The target is an HNH domain-containing protein; the sequence used here may be only one domain of it. The binder is a nanobody, a single antibody domain that meets its target through three loops, CDR1 to CDR3, carried on a framework.

Target sequence: MPGIVTEYNNICIFCGKPTNIEHHLIYGNGRRKLADEDGLIVPCCADCHTLGRNTEKIHGNPKAEKMSKMMGQLAYEAYIGNRENFRRRYGESYL

Starting binder sequence: EVQLVESGGGLVQAGGSLRLSCVASGIGYNLDAVAWYRQPPGNERDWVATIIAEELFFADSVKGRFTVSRDNAKNTLYLQMNSLEPEDTATYYCWDLLRLIWGQGTLVTVSS

This is the structural model for those sequences.
């Protein structure tokens, strides 16, 4: 399913390799559902998402998590609403 | 018609420095979320650094040696590479994370 962040659904956003895996840019505390509703979804290969040299750092890594959430907010602010709308909906601003 | 163009690559001795540029062109284009990658000869592309808004993220192998800056007036992202090692030899690419656009690459060769 295409998200609003990119028209390309089969190319990993972090490394450019082919993939059909989706990653929700904002997650935790029920926010994954909000990201799903807002289309804040990107393609992400298995190596970047859960396995490989970078994956041990993506979902359990504070820096990778912050990167993902900041990217989601930038996409939201580009296509959906302003920073205050985002803060109200997601409970905080990552930017 | 949006393009990213890298420049600044070349031959440098180990211990030296280079500054790479990534220039974005296109109407209304900005560099909100951009990463640097490198592809060593005969190997896969490796993540080097990312800038998202005002935050910088670095691969462990370059932390403390490389830094990133952005000049929004020129739509240019810079990668400052210091204390270069032969292992840094690669073609360096900038990558727009939101638009999935790669530049053409610029070759950096670090001689021992």
């Amino acid at each position: 399913m295409p998200g609003i962040v990119t028209e390309y659904n089969n190319i990993c956003i972090f490394c450019g390799k082919p993939t059909n895996i989706e990653h929700h840019l904002i997650y935790g505390n029920g926010r994954r559902k909000l990201a799903d509703e807002d289309g804040l979804i990107v393609p992400c290969c298995a190596d970047c998402h859960t396995l490989g040299r970078n994956t041990e750092k993506i979902h359990g890594n504070p820096k990778a998590e912050k990167m993902s959430k900041m990217m989601g907010q930038l996409a939201y602010e580009a296509y959906i609403g302003n920073r205050e709308n985002f803060r109200r909906r997601y409970g905080e601003s990552y930017l | 018609e949006v393009q990213l163009v890298e420049s600044g690559g070349g031959l440098v001795q180990a211990g030296g420095s280079l500054r790479l540029s990534c220039v974005a062109s296109g109407i209304g284009y900005n560099l909100d979320a951009v990463a640097w990658y490198r592809q060593p000869p005969g190997n896969e592309r490796d993540w080097v650094a990312t800038i998202i808004a005002e935050e910088l993220f670095f691969a462990d192998s370059v932390k403390g040696r490389f830094t990133v800056s952005r000049d929004n007036a020129k739509n240019t992202l810079y990668l400052q590479m210091n204390s270069l090692e032969p292992e840094d030899t690669a073609t360096y690419y900038c990558w727009d994370l939101l638009r999935l656009i790669w530049g053409q690459g610029t070759l950096v060769t670090v001689s021992s």

Every structure and outcome below is a computer estimate, not a measurement, so whether any of these proteins really binds is unknown. Residues are numbered sequentially along each chain.

In the starting model, the binder sits across a greasy patch edged with positive charge. From CDR2, the binder's T50, I52 and F57 lie against the target's helix around M67 and M70, while E55 forms a salt bridge with the target's K66. From CDR3, W95 and L97 touch the target's I13, L97 and L98 reach M71, and L100 rests on T6 and Y8. Framework Y37 meets C15. One awkward spot is the binder's own K63, which lies near the target's K63, like charge facing like.

The starting design is the first parent sequence. A mutant replaces it only when its predicted binding is better.

## Mutant 1: L100I

If L100I were the only difference from the parent sequence, would predicted binding remain the same?

Prediction: Yes, it would stay about the same, and the parent sequence is unchanged. In CDR3, L100 touches the target's T6 and Y8. I100 keeps both and adds I13, while binder E55 loses its packing on K66. Leucine and isoleucine are equally greasy and equal in size, which probably explains the small effect.

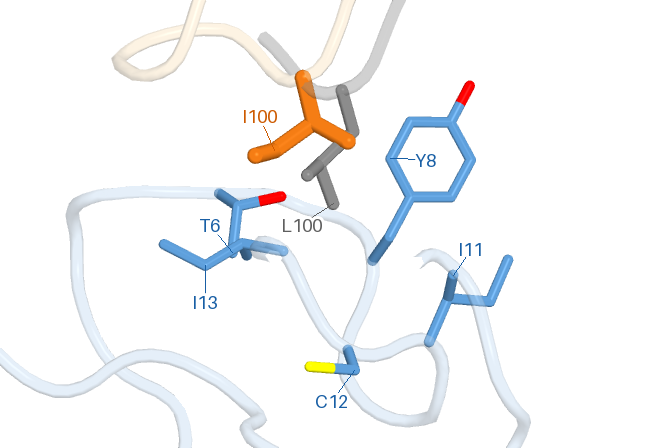
L100I in close-up: old side chain gray, new one orange, and the target's T6, Y8, I11, C12 and I13 blue. Each close-up shows one of several predicted models, with close polar atoms joined by dashes; only those that persist from model to model count as bonds in the text.

## Mutant 2: L98F and L100P

Does the mutant carrying both L98F and L100P still hold onto the target as well as the parent sequence?

Prediction: Yes, and even better. Both CDR3 substitutions are carried forward. L98 touches only M71 on the target; F98 reaches V5, M71 and L74, and its backbone hydrogen-bonds to T6. P100 gives up T6 but meets Y8 and I13. Nearby, binder D32 now touches L74, and R99 and I101 touch Y8, while Y37 loses C15 and L97 loses I13. The larger, aromatic F98 plausibly covers more of the greasy surface, but the two substitutions arrive together, so neither can claim the gain.

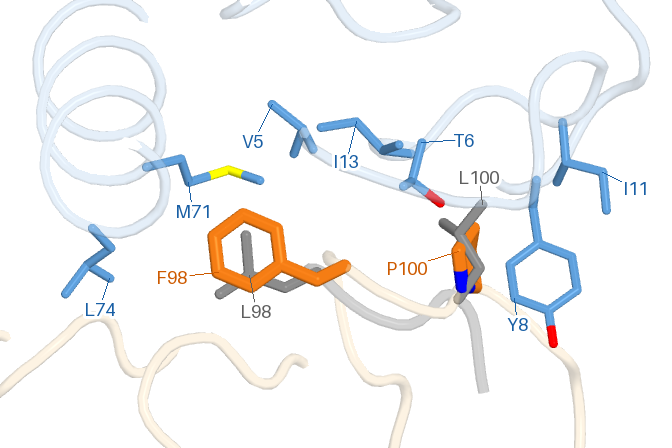
L98F and L100P beside the target's V5, T6, Y8, I11, I13, M71 and L74.

## Mutant 3: A33V and F57Y

True or false: together, A33V and F57Y would boost the binder's predicted affinity for the target.

Prediction: False; affinity goes down, and by a lot. The parent sequence stays. In CDR1, A33 only grazes the target's L74, and V33 makes firmer contact with M71 and L74. In CDR2, F57 rests on K63, M67 and M70, but Y57 merely brushes K63, K66 and M70. Binder W47 also loses M67. Tyrosine's added polarity may suit this methionine-rich spot poorly, though the pair does not prove which substitution does the harm.

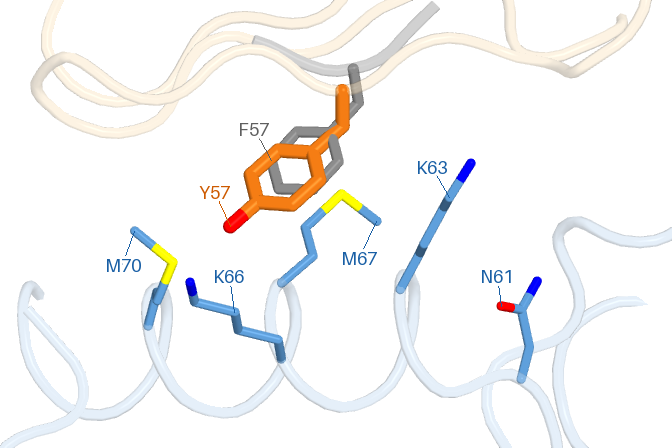
F57Y beside the target's N61, K63, K66, M67 and M70.

## Mutant 4: E55D and P100Y

True or false: the pair E55D and P100Y strengthens predicted binding to the target.

Prediction: False; binding gets much weaker, and the parent sequence stays. Before the change, E55 in CDR2 pairs with the target's K66 and touches M70, while P100 in CDR3 touches Y8 and I13. The model cannot place the mutant reliably, so there are no new contacts to read. Aspartate keeps the charge on a shorter side chain, and tyrosine is far bulkier than proline; either could matter.

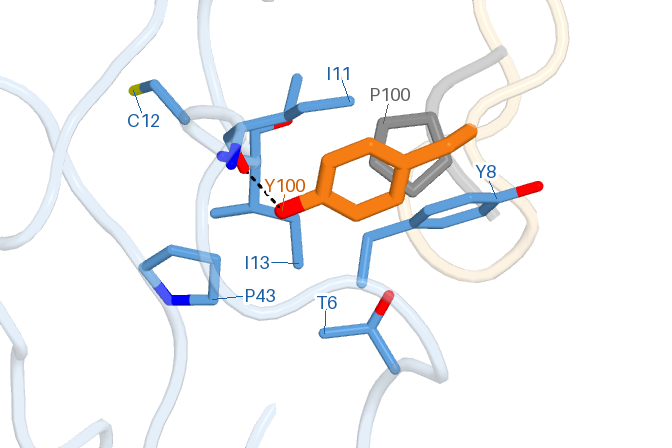
P100Y beside the target's T6, Y8, I11, C12, I13 and P43.

## Mutant 5: E55P

If E55P were the only difference from the parent sequence, would predicted binding remain the same?

Prediction: No, it would decrease sharply. E55 stays in the parent sequence. This CDR2 residue forms a salt bridge with the target's K66 and packs against M70. Proline has no charge, so it cannot make that salt bridge, a likely part of the loss. Again no dependable pose emerges, so the contacts cannot show the rest.

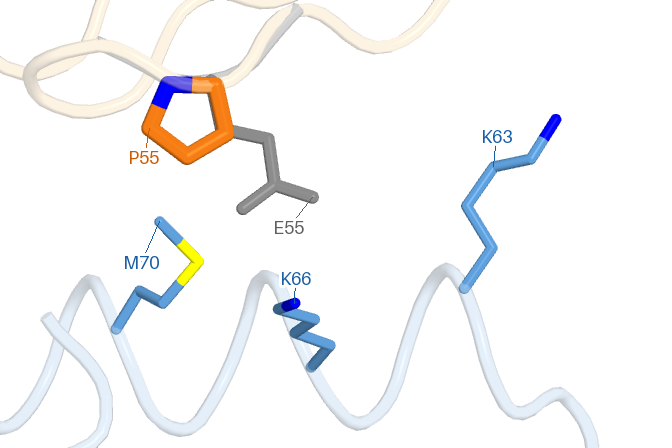
E55P beside the target's K63, K66 and M70.

## Mutant 6: D32E

Does the D32E mutant still hold onto the target as well as the parent sequence?

Prediction: Yes, about as well, so the parent sequence does not change. D32 in CDR1 touches the target's L74, and E32 touches it too. The two side chains carry the same charge and differ only slightly in length, which fits the flat result.

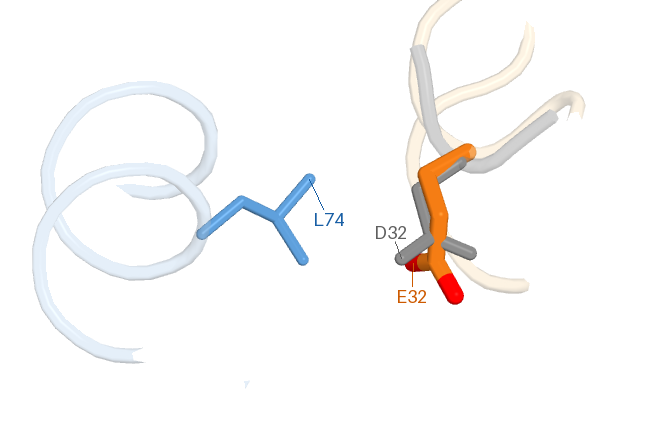
D32E beside the target's L74.

## Mutant 7: L97I and I101T

True or false: L97I and I101T together would boost predicted affinity for the target.

Prediction: False; affinity goes down strongly, and the parent sequence stays. Both sites are in CDR3. I97 still touches the target's M71, but T101 loses the contact that I101 makes with Y8. The whole binder shifts: Y37 gains a side-chain hydrogen bond to the backbone of I13, while W95 loses its own, and the F98 backbone loses its bond to T6. Threonine is smaller and more polar than isoleucine, which may explain the lost Y8 contact, but the pair is not separated.

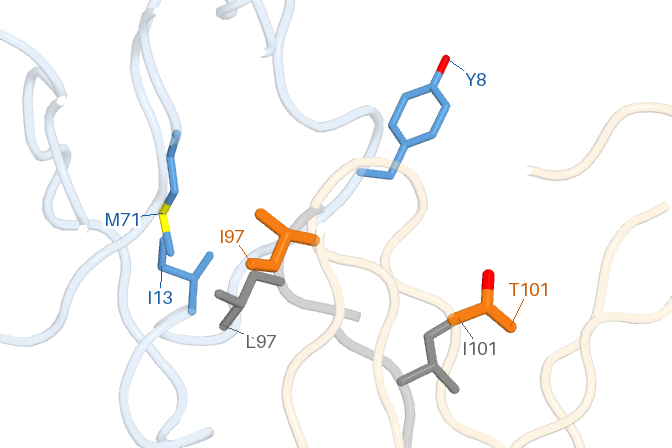
L97I and I101T beside the target's Y8, I13 and M71.

## Mutant 8: L97A and R99E

True or false: the pair L97A and R99E strengthens predicted binding to the target.

Prediction: False; binding gets much weaker, and neither substitution is kept. In CDR3, L97 touches the target's M71; A97 touches I13 instead. R99 rests on Y8, and E99 finds no steady partner. The pose moves, and D32 loses L74, P100 loses I13 and the F98 backbone loses T6. Alanine's small side chain has less surface to offer, a possible factor, but R99E reverses a charge at the same time.

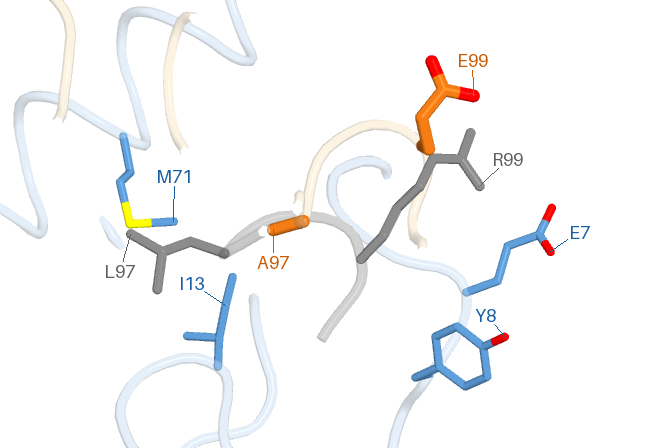
L97A and R99E beside the target's E7, Y8, I13 and M71.

## Mutant 9: F58Y and L97F

If F58Y and L97F were the only differences from the parent sequence, would predicted binding remain the same?

Prediction: No, it would increase, and both substitutions join the parent sequence. In CDR3, L97 touches only M71 on the target, while F97 spans I13, F14 and M71. In CDR2, F58 has no steady contact; Y58 hydrogen-bonds to the target's K63 through its backbone, not its side chain. Binder W95 also gains C15, and the W102 side chain bonds to the backbone of C15. A larger aromatic at 97 plausibly covers more greasy surface, though credit remains shared.

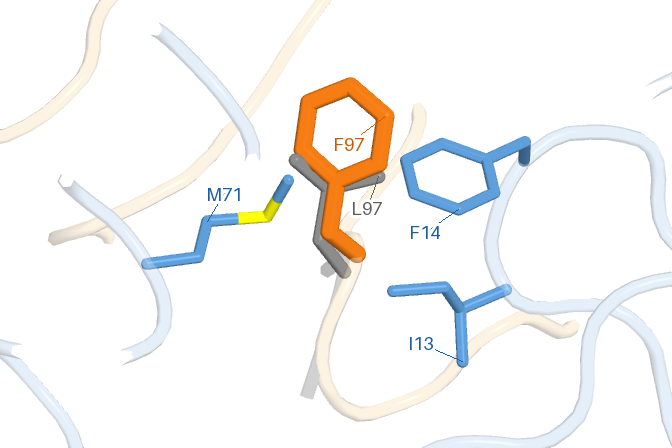
L97F beside the target's I13, F14 and M71.

## Mutant 10: A33P

Does the A33P mutant still hold onto the target as well as the parent sequence?

Prediction: Yes, and even better, so P33 is carried forward. A33 in CDR1 touches the target's M71; P33 touches M71 and L74. The one loss is F57's contact with K63. Proline is nonpolar and larger than alanine, which suits two greasy neighbors. This substitution acts alone, so the predicted gain belongs to it.

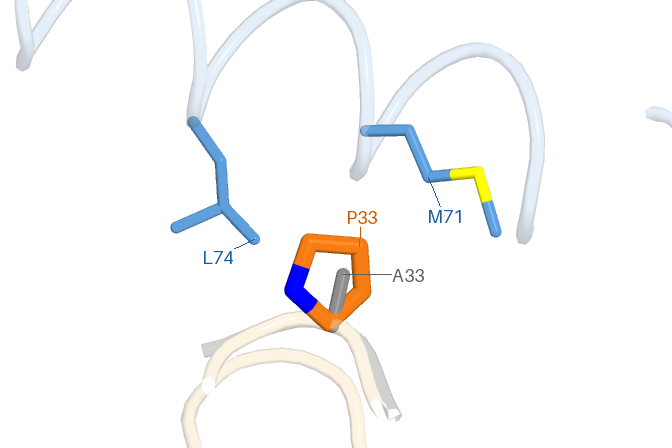
A33P beside the target's M71 and L74.

## Mutant 11: P100V

True or false: P100V would boost the binder's predicted affinity for the target.

Prediction: False; affinity goes down, and P100 stays. In CDR3, P100 touches the target's Y8, I11 and I13. V100 trades I13 for T6. Around it, R99 and I101 lose Y8, and W102 loses its bond to the backbone of C15. Gains appear too: E44 forms a salt bridge with K17, and F98 reaches L74. Both side chains are nonpolar, so polarity is not the answer; the lost neighboring contacts are the likelier reason.

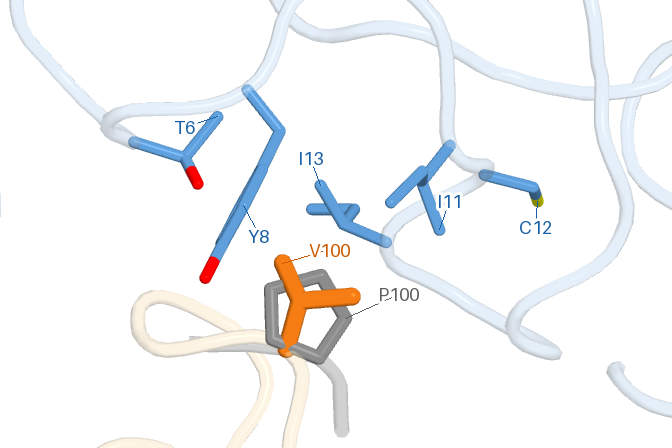
P100V beside the target's T6, Y8, I11, C12 and I13.

## Mutant 12: D32W and P100V

True or false: D32W combined with P100V strengthens predicted binding to the target.

Prediction: False; binding gets much weaker, and the parent sequence stays. W32 leaves the target's L74 and only skims Y79. V100 makes the same contacts as in the previous mutant. I52 loses L74, W95 loses C15, and the F98 backbone loses T6. Because the drop is larger than with P100V alone, the bulky tryptophan at 32 probably adds harm.

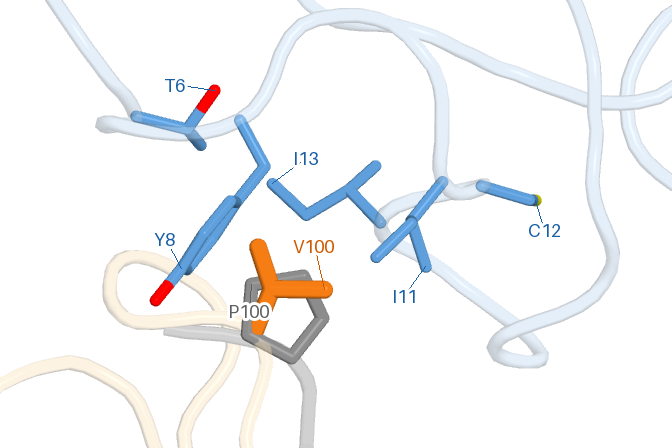
P100V, in the mutant that also carries D32W, beside the target's T6, Y8, I11, C12 and I13.

## Mutant 13: F97E and P100Y

If F97E and P100Y were the only differences from the parent sequence, would predicted binding remain the same?

Prediction: No, it would decrease greatly, so F97 and P100 remain. In the parent sequence, F97 covers the target's I13, F14 and M71, and P100 covers Y8, I11 and I13. The mutant has no trustworthy pose, so its contacts are unknown. Placing glutamate's charge against greasy residues is a plausible problem, but P100Y may contribute as well.

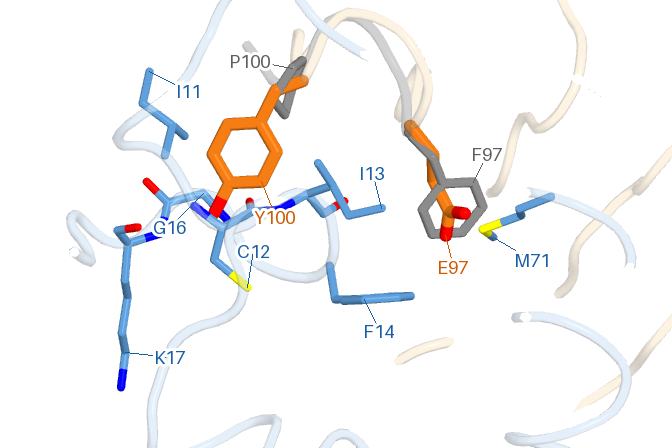
F97E and P100Y, laid onto the parent's pose, beside the target's I11, C12, I13, F14, G16, K17 and M71.

## Mutant 14: F97M and P100V

Does the mutant carrying F97M and P100V still hold onto the target as well as the parent sequence?

Prediction: No, it holds on far less well, and the parent sequence stays. M97 keeps the target's F14 and M71 but loses I13; V100 keeps Y8 and I11 and also loses I13. D32 lets go of L74, and R99 and I101 let go of Y8. New contacts, including an E44 salt bridge with K17, do not make up for this. The fall is larger than with P100V alone, so swapping the aromatic ring for methionine probably costs something itself.

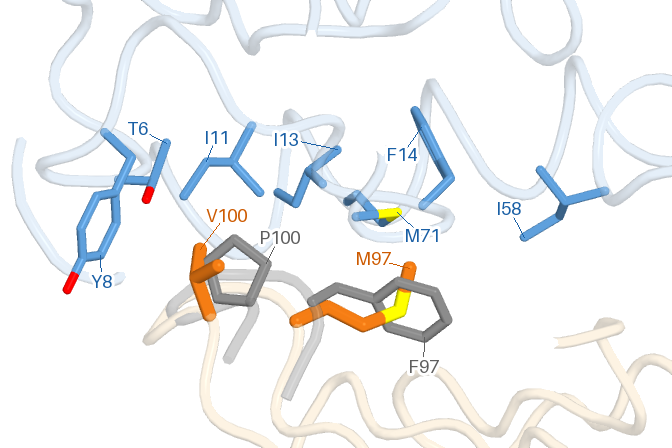
F97M and P100V beside the target's T6, Y8, I11, I13, F14, I58 and M71.

## Mutant 15: I52M and F97Y

True or false: I52M and F97Y together would boost predicted affinity for the target.

Prediction: False; affinity goes down, and neither substitution is kept. In CDR2, I52 touches the target's M67, M70, M71 and L74, and M52 loses L74. Y97 holds the same three residues as F97: I13, F14 and M71. W47 also loses M67, and F57 loses K66. The visible losses lie mostly on the CDR2 side, but tyrosine's extra polarity at 97 cannot be ruled out.

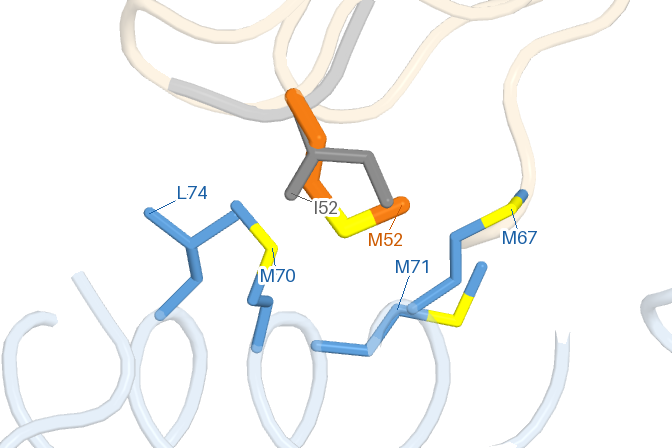
I52M beside the target's M67, M70, M71 and L74.

## Mutant 16: I52Y and F57Y

True or false: the pair I52Y and F57Y strengthens predicted binding to the target.

Prediction: False; binding gets much weaker, and the parent sequence stays. I52 and F57 normally share the target's M67 and M70, with I52 also on M71 and L74, and F57 on K66. No reliable pose is found for the mutant, so the contacts cannot explain the result. Two more polar side chains facing a greasy strip may be a poor match.

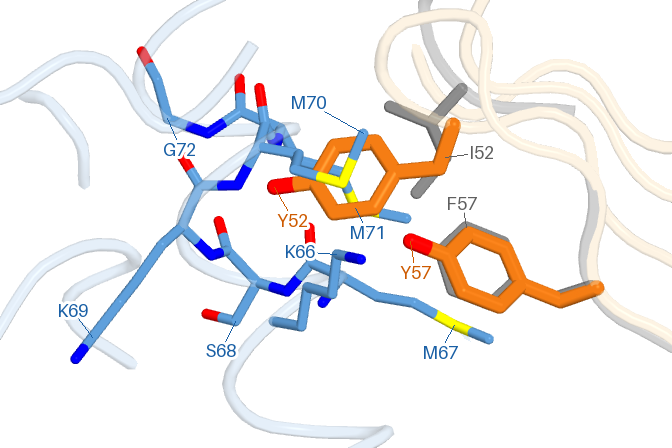
I52Y and F57Y, laid onto the parent's pose, beside the target's K66, M67, S68, K69, M70, M71 and G72.

## Mutant 17: W95Y and F97M

If W95Y and F97M were the only differences from the parent sequence, would predicted binding remain the same?

Prediction: No, it would decrease strongly, and W95 and F97 stay. The W95 side chain bonds to the backbone of the target's I13 and packs on I13, F14, C15 and G16. Y95 bonds to the backbones of C12 and I13 but packs only on I13. M97 keeps all three contacts of F97. Elsewhere, the F98 backbone loses T6, R99 loses Y8 and P100 loses I13. Tyrosine is smaller than tryptophan, which fits the reduced packing.

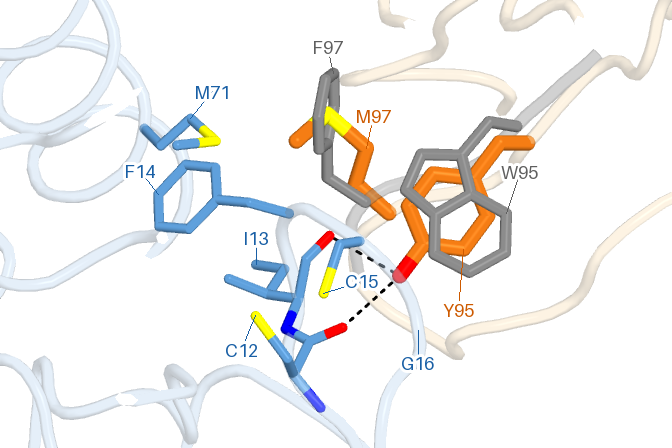
W95Y and F97M beside the target's C12, I13, F14, C15, G16 and M71.

## Mutant 18: R99F

Does the R99F mutant still hold onto the target as well as the parent sequence?

Prediction: Yes, about as well, so the parent sequence is unchanged. R99 in CDR3 packs on the target's Y8, and F99 does the same. F57 gains K63, while binder D46 comes near the target's E56, like charge to like. The shared Y8 contact suggests that a positive charge is not essential at 99.

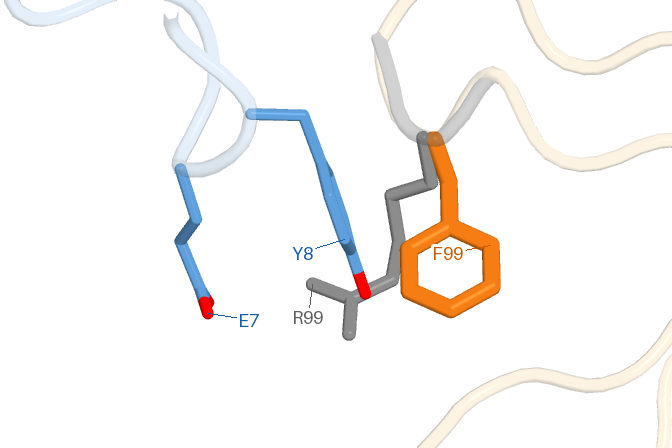
R99F beside the target's E7 and Y8.

## Mutant 19: W95Y

True or false: W95Y would boost the binder's predicted affinity for the target.

Prediction: False; affinity goes down, and W95 stays. Y95 keeps the side-chain bond to the backbone of the target's I13 and still packs on I13 and F14, but loses C15 and G16. The F98 backbone loses T6, R99 loses Y8 and P100 loses I13. The smaller ring covering less surface is a likely reason. The drop is milder than when F97M is also present, which suggests that F97M adds its own cost.

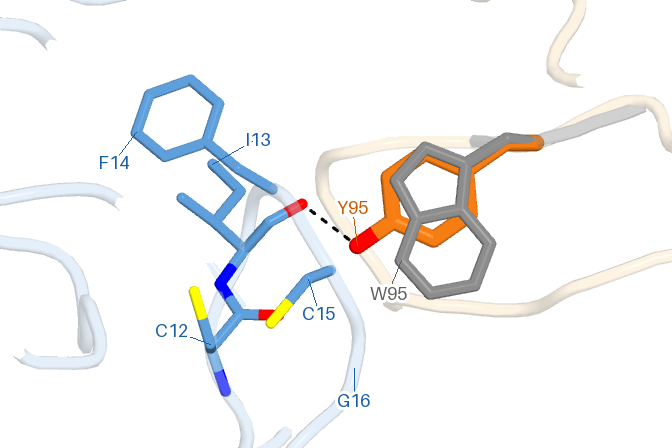
W95Y beside the target's C12, I13, F14, C15 and G16.

## The overall best

The best predicted design is the A33P mutant, which also carries F58Y, L97F, L98F and L100P. Its binding is predicted to be far better than that of the starting design.

Final binder sequence: EVQLVESGGGLVQAGGSLRLSCVASGIGYNLDPVAWYRQPPGNERDWVATIIAEELFYADSVKGRFTVSRDNAKNTLYLQMNSLEPEDTATYYCWDFFRPIWGQGTLVTVSS

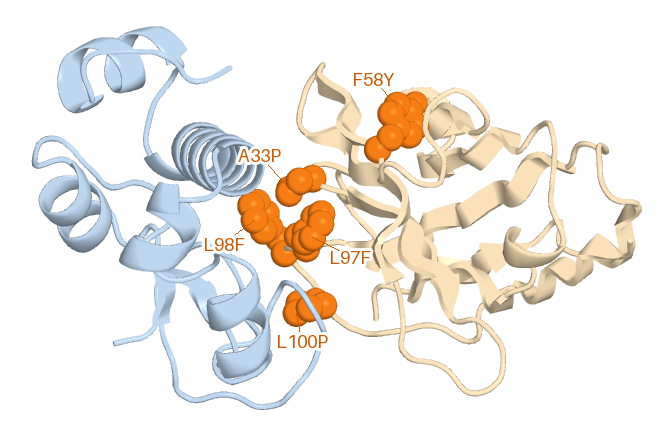
The whole final complex, with the target pale blue, the binder pale orange and the side chains that differ from the start shown as orange spheres.

## What this target wants from a binder

The predictions favor a broad, greasy, largely aromatic surface with one well-placed negative charge.

In CDR3, W95 is best left alone: even tyrosine, which keeps the hydrogen bond to I13, is predicted to cost binding. Position 97 appears to favor phenylalanine over I13, F14 and M71. Isoleucine, alanine, glutamate, methionine and tyrosine all appear in losing mutants, though always with a partner substitution. F98 and P100 enter together in a better mutant; later, valine at 100 is worse on its own, and tyrosine there appears only in failing pairs. Position 99 tolerates arginine or phenylalanine against Y8.

In CDR2, keep E55 facing K66, since proline there is strongly unfavorable. I52 and F57 suit the strip around M67 and M70; their replacements fare badly, but only in pairs. In CDR1, P33 is favored against M71 and L74, and a short acid at 32 is enough, while tryptophan there looks harmful.

Avoid trading greasy coverage for polarity or charge, and avoid bulk where the fit is already close. Be wary, too, of counting a new contact as a gain: the salt bridge between the binder's E44 and the target's K17 appears in several mutants, and none of them is predicted to be better.